The target is the methyltransferase FkbM domain-containing protein from Simkania.

Target sequence: MITRLAIILCFLFSMMKLQAETVNLVQYEKKIFSQAGEDGVIEQIFNMIGISTKYYVEFGAIDGHAYSNTKYLREFKGWTGLLMDCDYEDLSINLHKHFITAENINELFELHNVPYDLDLLSIDIDGIDFYVWHALDEKYRPRLVVIEYNPNFPPPLDYVIPYNPAHQWDHTRYFGASISALYKLGLQKKYTLVYGRGGNLYFISDELVTASFQNANDIFKLYQNGFHVPDPKNRPLISSDEALRSWSERSFREN

Starting binder sequence: MSESEEVKIQIEEVKFLAAELYEVYLEILEESDDYDPEDIEKQEEKMEEIQKMVKEMDEKLEEGADNGELLKMIFKLMREMQKVVIMFLLDNLQ

Here is the predicted structure of the unmutated complex.
């Protein structure tokens, strides 16, 4: 069974390489304002998939300058958008002070008139990223999602912290979700994983995927090995399936 | 070898892989003894979708669709099969 699956996968990748010259995104990593190479990877992905509205949304934007995945686009590429952070406000760049939760994300998008066809969604909110992306209404269809993940858990390990809308990062390895968990969520939302590095995963809308994306879907090759530091408080982790079931039960009860 | 012959070969290769994937799916179902009925239904729907895509590709070939259209259908089918294969690997590599 496992050997047959691996053989099928190898043939599928080989056949897809025959259709186009592939792009290795690691060669485009370039830090301009981002924490690491995100700026260059984001720019190259948009060169490959095109743009629509030039509209971004960034969660966890801090002051809109430090470690920003959107500042380069805003200041040098003519993009506009919405920035949100729990501690900062700067209306000159449309940065609004909000504590984002799975319960309020759609209301916040409506409040700020986020276009349904936004181009970039950048999620880095230190814990509940999985749940907030899951809760976002499917009518909002970013071409690219850049989302923080916990690299402590290699595939096939499928772990998410339990949902807590009041979660605050305590600077440990207890946050967010594994690559396997976010990959499964991406499939559910009809998004394809195309790159992973620097604690971020890059998902593009399924209809935009071409053979040029080297290793698309292959989380075993896309996984960037992290440092495996145990949670000093030994707090619980759940599977992505359990996370979604518990969220659905919570959401149904509150409606 | 002509471009049309290459496309026909790719169609036969992807159909073969789809049949192999279906056989592996049946093995997974037979060996599974703790399945959520909703998960079984989702897997069945995905496998049915893949078979439907194979049929649609065959129909377009018989209708004389051009090579560009056929290559797009082949790529889309391969991508959906990749997702299924990767999900089976993730669930069975524990």
């Amino acid at each position: 069974m496992i050997t047959r699956l691996a053989i099928i996968l190898c043939f599928l990748f080989s056949m897809m390489k025959l259709q186009a010259e592939t792009v290795n995104l690691v060669q485009y990593e370039k830090k301009i304002f981002s924490q690491a190479g995100e700026d260059g990877v984001i720019e190259q992905i948009f060169n490959m998939i095109g743009i629509s509205t030039k509209y971004y949304v960034e969660f966890g934007a801090i002051d809109g300058h430090a470690y920003s995945n959107t500042k380069y686009l805003r200041e040098f590429k003519g993009w506009t958008g919405l920035l949100m952070d729990c501690d900062y406000e700067d209306l000159s760049i449309n940065l609004h002070k909000h504590f984002i939760t799975a319960e309020n994300i759609n209301e916040l998008f409506e409040l700020h008139n986020v276009p349904y066809d936004l181009d970039l969604l950048s999620i880095d909110i230190d814990g509940i990223d999985f749940y907030v992306w899951h809760a976002l209404d499917e009518k909002y269809r970013p071409r690219l999602v850049v989302i923080e993940y916990n690299p402590n858990f290699p595939p096939p390990l499928d772990y998410v912290i339990p949902y807590n809308p009041a979660h605050q990062w305590d600077h440990t390895r207890y946050f967010g979700a594994s690559i396997s968990a976010l990959y499964k969520l991406g499939l559910q939302k009809k998004y394809t994983l195309v790159y992973g590095r620097g604690g971020n995963l890059y998902f593009i809308s399924d209809e935009l995927v071409t053979a040029s994306f080297q290793n698309a879907n292959d989380i075993f090759k896309l996984y960037q090995n992290g440092f495996h530091v145990p949670d000093p408080k030994n707090r619980p982790l759940i599977s992505s399936d359990e996370a979604l079931r518990s969220w659905s039960e919570r959401s149904f009860r509150e409606n | 070898m002509s471009e049309s012959e290459e496309v026909k070969i790719q169609i036969e290769e992807v159909k073969f892989l789809a049949a192999e994937l279906y056989e592996v799916y049946l093995e997974i179902l037979e060996e599974s003894d703790d399945y959520d009925p909703e998960d079984i239904e989702k897997q069945e729907e995905k496998m049915e979708e893949i078979q439907k895509m194979v049929k649609e590709m065959d129909e377009k070939l018989e209708e004389g669709a051009d090579n560009g259209e056929l290559l797009k259908m082949i790529f889309k089918l391969m991508r959906e099969m990749q997702k299924v294969v990767i999900m089976f690997l993730l669930d069975n590599l524990q």

All structures here, and all gains, losses and neutral effects, are computed rather than measured.

Relative to the starting design, the first round's L17M/L90N is predicted to make a far poorer binder. In the binder, L17 on helix 1 originally rests against target F11 and L12, while L90 on helix 3 nestles among target P156, S180, Y183, K184 and I219. The variant cannot be placed reliably on the target. Burying polar asparagine in that largely greasy site is a plausible cost, though either mutation could be responsible.

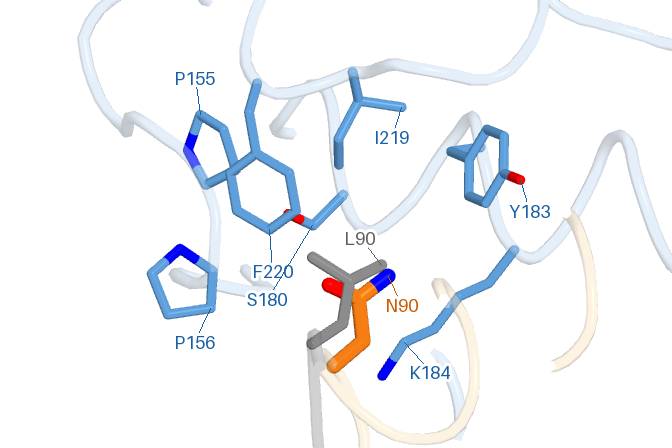
L90N laid onto the earlier pose near target P156, Y183 and I219, with the old side chain gray, the new one orange and target residues blue. Here and below, any dashes link polar atoms that lie close in one sampled model; some don't hold up in repeat predictions, and the text doesn't count them.

It would seem that I28P/R79Q leaves predicted affinity lower. Binder position 28 still touches target M1, but proline may distort helix 1. On helix 3, Q79 trades arginine's contacts with target V209 and the D206 backbone for M16 and N217, and binder V85 and L89 lose some packing.

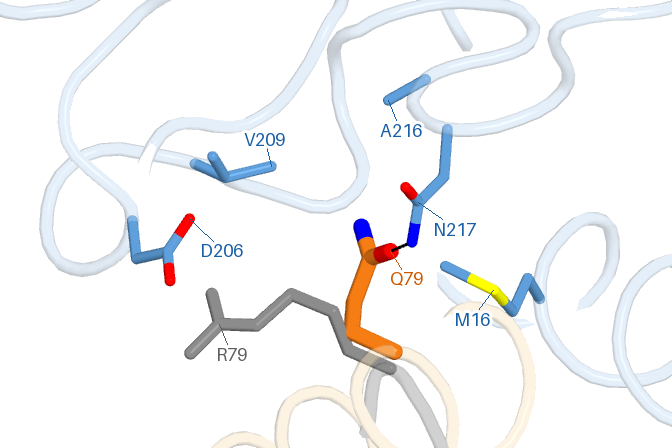
R79Q with target M16, D206, V209 and N217.

The V24E/M81A variant is modelled to bind far less tightly than the running best. Binder E24, on helix 1, gains a salt bridge to target R4, yet also puts a charge against hydrophobic M1 and L5. Binder A81, on helix 3, still reaches target L12, with much less side chain. The new salt bridge probably cannot repay poorer hydrophobic packing.

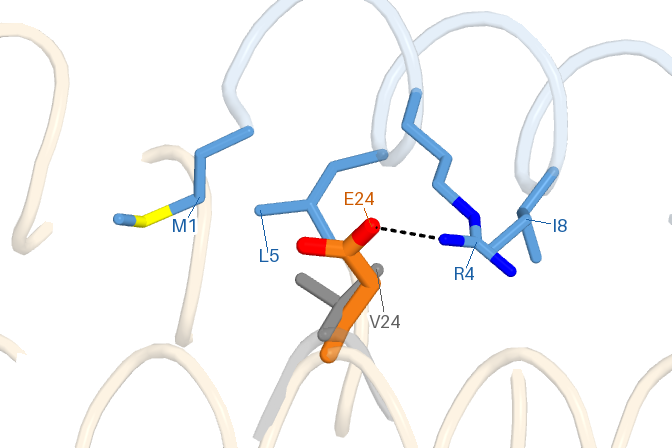
V24E with target M1, R4, L5 and I8.

For F75W/L90Y, the predicted outcome is a large loss of affinity. Beforehand, binder F75 on helix 3 fits among target M16, Q19, T210 and A211; afterwards, no trustworthy binding arrangement emerges. Both mutations add bulk at well-surrounded positions, so crowding is a reasonable guess.

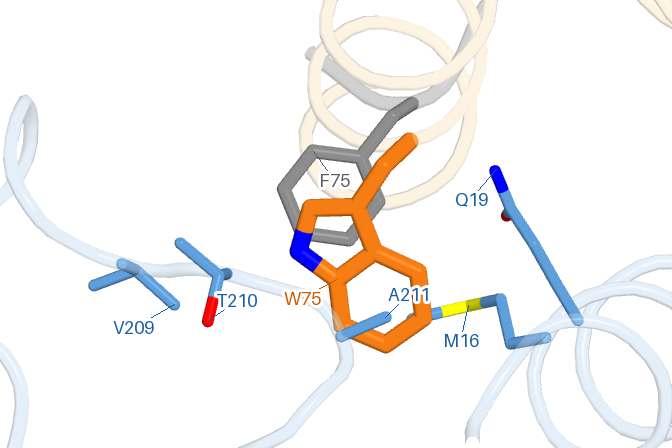
F75W with target M16, Q19, T210 and A211.

Compared with the running best, M87L/L93W gives an equivalent binder in the predictions. Binder L87 settles against target K184 and L187, where methionine only grazed L187. In the binder's tail, W93 keeps leucine's partners, target I2, P156 and F220, suggesting room for bulk but little reward. Neither mutation is kept.

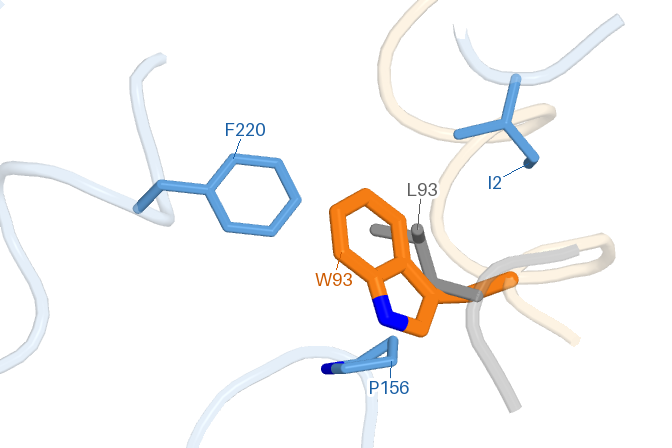
L93W with target I2, P156 and F220.

L21M/I74V appears to leave computed affinity where it was. Binder position 21 goes from brushing target L5 and I8 to brushing only I8, and position 74 loses its faint touch on target Q19. Both seem peripheral enough to tolerate conservative swaps.

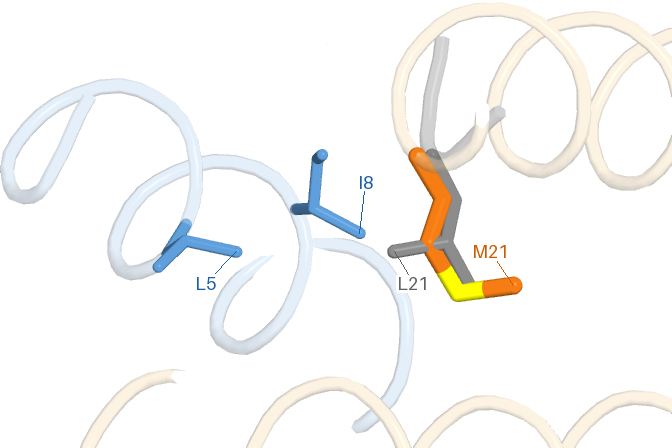
L21M with target L5 and I8.

With E20V/M78E, the binder is expected to hold the target less tightly. Binder V20 touches target L12 but gives up glutamate's salt bridge to R4 and packing on I8. Binder M78 lies against target L12, M15 and M16, whereas E78 merely skims M16, K17 and L18, and the whole binder shifts. That nonpolar patch probably disfavors a charge. The starting design remains the running best.

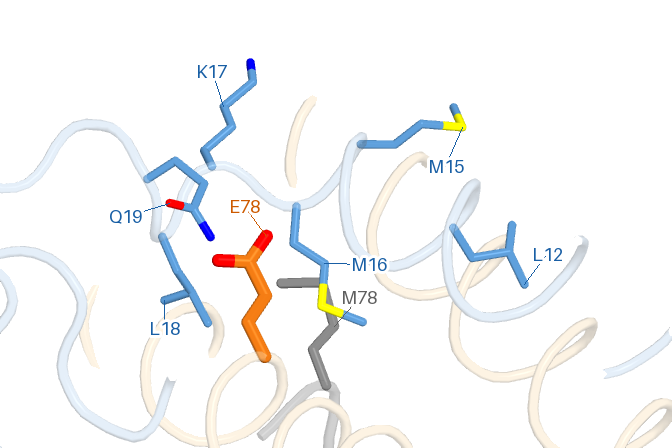
M78E with target L12, M15, M16, K17 and L18.

The prediction for I74M/L90I is a gain of affinity, and both mutations carry forward. Binder M74, like isoleucine before it, hardly reaches target Q19. Binder I90 keeps target S180, K184 and I219 and exchanges P156 and Y183 for D158. Elsewhere, binder V14 and I86 pick up target M15 and I219 respectively, and binder D39 forms a salt bridge to target R245. A reshaped hydrophobe of the same size at 90 may seat the helix better, though its effect is not isolated.

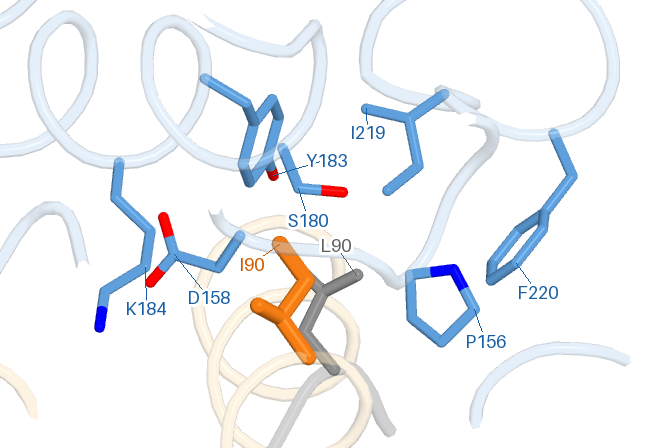
L90I with target P156, D158, S180, Y183, K184 and I219.

Relative to that new running best, V14L/M78I makes a better predicted binder, and this pair is also kept. Binder position 14, on helix 1, still meets target M15, and position 78 still meets target L12, M15 and M16. The unchanged partners do not explain the gain; a snugger fit around M15 is one possibility.

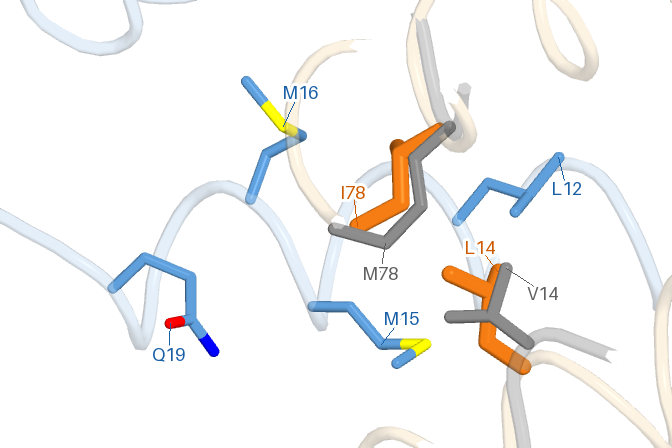
M78I and V14L with target L12, M15 and M16.

It would seem that Q10K/K83E leaves modelled affinity much lower. On helix 1, binder K10 loses glutamine's hydrogen bond to target Q19. On helix 3, E83 stays against target L187 but loses lysine's hydrogen bond to T192 and salt bridge to D206. Reversing the charge near that aspartate is a likely contributor.

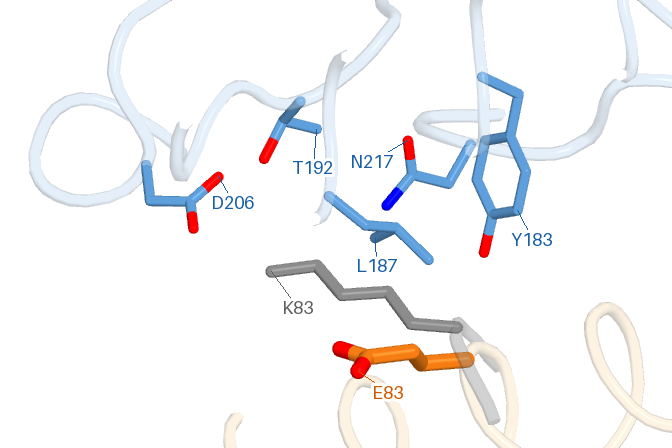
K83E with target L187, T192 and D206.

The R79K/K83Q variant is predicted to bind about as tightly as the running best. Binder Q83 also lets go of target T192 and D206, but binder K79 now takes over the hydrogen bond and salt bridge while retaining arginine's contact with target V209. This suggests that the lysine can serve from either of two neighboring helical turns. The pair is not adopted.

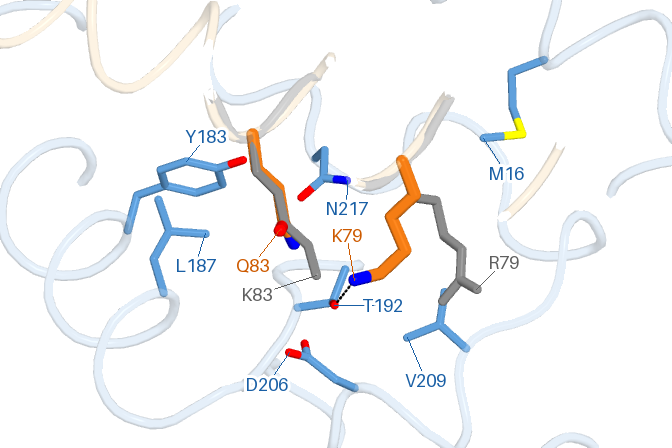
R79K and K83Q with target L187, T192, D206 and V209.

For F75L/I78F, the computed outcome is a large loss of affinity. Binder L75 keeps target M16 and A211 but trades Q19 for T210. Binder F78 keeps target M15 and M16 but loses L12, and binder Q82 slips off target L9. A ring may be too bulky at 78, or leucine may underfill the site at 75; this round cannot separate the two.

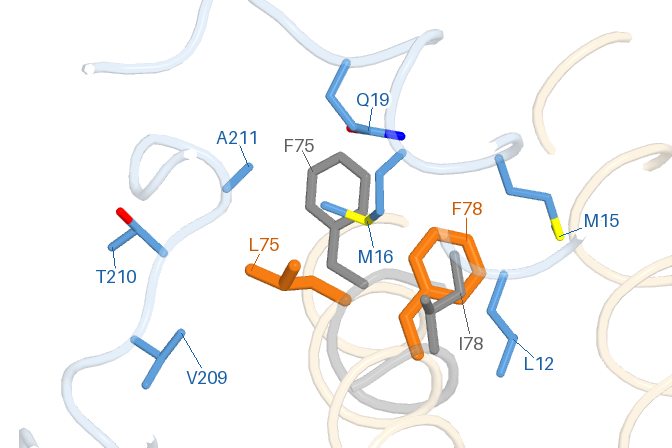
F75L and I78F with target L12, M15, M16, Q19 and A211.

Set against the running best, Q10F/D91N is modelled as an equivalent binder. Binder F10 replaces a hydrogen bond to target Q19 with packing on L18. Near the end of helix 3, N91 turns a salt bridge with target K184 into a hydrogen bond, while removing a negative charge near target D158 and D241. These trades may roughly cancel, and the running best stands.

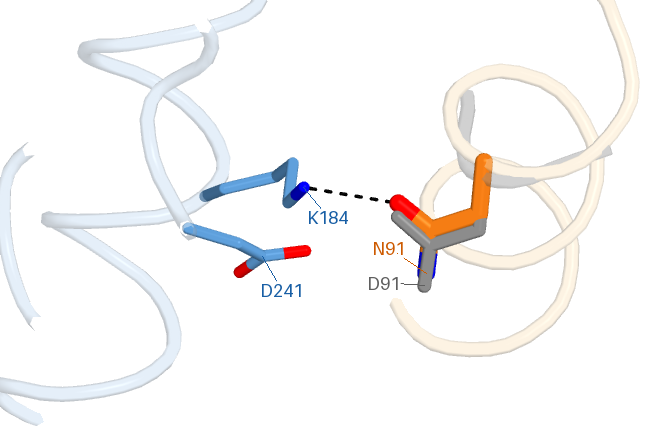
D91N with target K184 and D241.

Q82L/V85E appears to leave predicted affinity far lower. In the middle of helix 3, binder Q82 lies against target L9, L12 and F13 and hydrogen-bonds to N217, while binder V85 covers target L5 and L9. With both mutated, no dependable placement on the target is found. Leucine's side chain cannot supply that hydrogen bond, and glutamate would press a charge onto a pair of leucines, so either change could undermine the center of the interface.

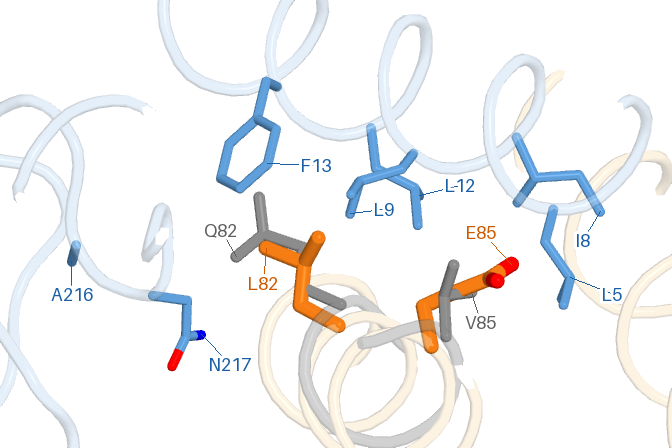
Q82L and V85E laid onto the earlier pose, with target L5, L9, L12, F13 and N217.

The I28Y/D91E variant is expected to bind less tightly than the running best. Binder Y28 touches target M1, as isoleucine does. Binder E91 loses the salt bridge to target K184 yet remains close to negative D241, so it may retain some repulsion without the compensating attraction.

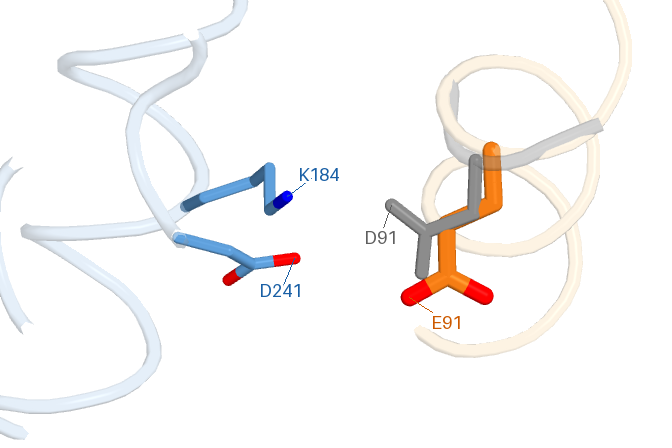
D91E with target K184 and D241.

For E23D/E31M, the predicted outcome is essentially no change in affinity. On helix 1, binder D23 preserves the salt bridge to target R4 despite its shorter reach, and position 31 only grazes target M1 with either side chain. With the charge pairing intact and the other mutation at the rim, there is probably little to gain or lose. Neither is carried forward.

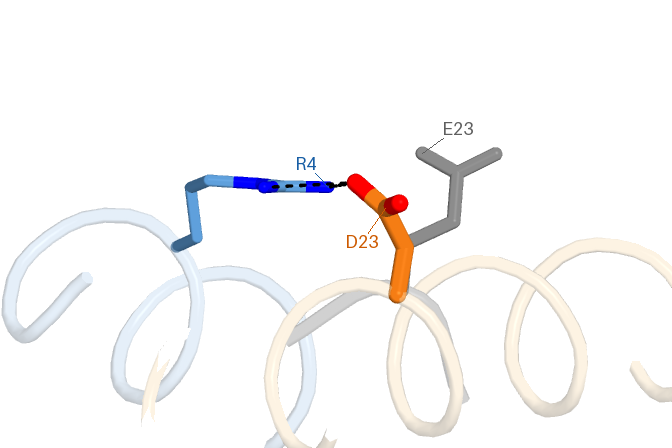
E23D with target R4.

Relative to the running best, E23D/V24I makes an equivalent binder in the predictions, and is not kept. This time binder D23 makes only glancing contact with target R4. Binder I24 retains valine's partners, target R4 and L5, and adds M1, while binder E20 comes off target I8. The extra packing may offset those losses, or the salt bridge from 23 may matter little with binder E20 and E27 also near the arginine.

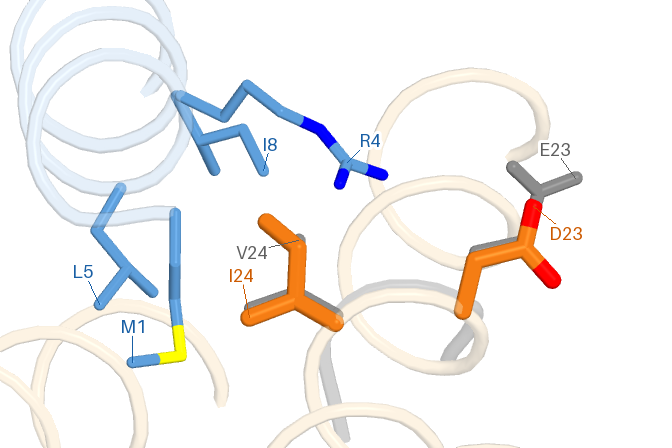
V24I and E23D with target M1, R4, L5 and I8.

The overall best design is therefore V14L/I74M/M78I/L90I. It is predicted to bind better than the starting design, and its interface is modelled with confidence.

Final binder sequence: MSESEEVKIQIEELKFLAAELYEVYLEILEESDDYDPEDIEKQEEKMEEIQKMVKEMDEKLEEGADNGELLKMMFKLIREMQKVVIMFLIDNLQ

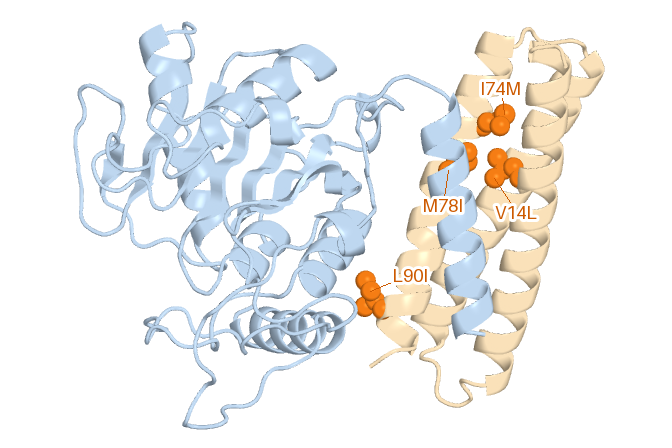
The final complex, with the target pale blue, the binder pale orange and the V14L, I74M, M78I and L90I side chains as orange spheres.

The predictions favor a binder that lays a close-fitting hydrophobic surface along the target's N-terminal helix, although every round pairs its mutations, so each preference for a single position is an inference. Binder helix 3 carries most of the interface. There, F75, I78, M81, V85, F88 and L89 meet that target helix, Q82 adds a hydrogen bond to target N217, and I86 and I90 reach the neighboring patch around target Y183, K184 and I219. From helix 1, binder L14, L17 and V24 extend the nonpolar surface. Medium-sized aliphatic side chains fare best at 14, 24, 78 and 90, and phenylalanine at 75.

Around this core, the predictions favor acidic residues facing target R4, a lysine at binder 83 or 79 to meet target T192 and D206, and an aspartate or asparagine at 91 to engage target K184. Binder positions 21, 31, 74, 87 and 93 seem tolerant of the nonpolar swaps tried. The changes to avoid are those that accompany predicted losses: negative charge at 24, 78, 83 or 85, a polar residue at 90, leucine at 82, added aromatic bulk at 75, 78 or 90, and proline within helix 1.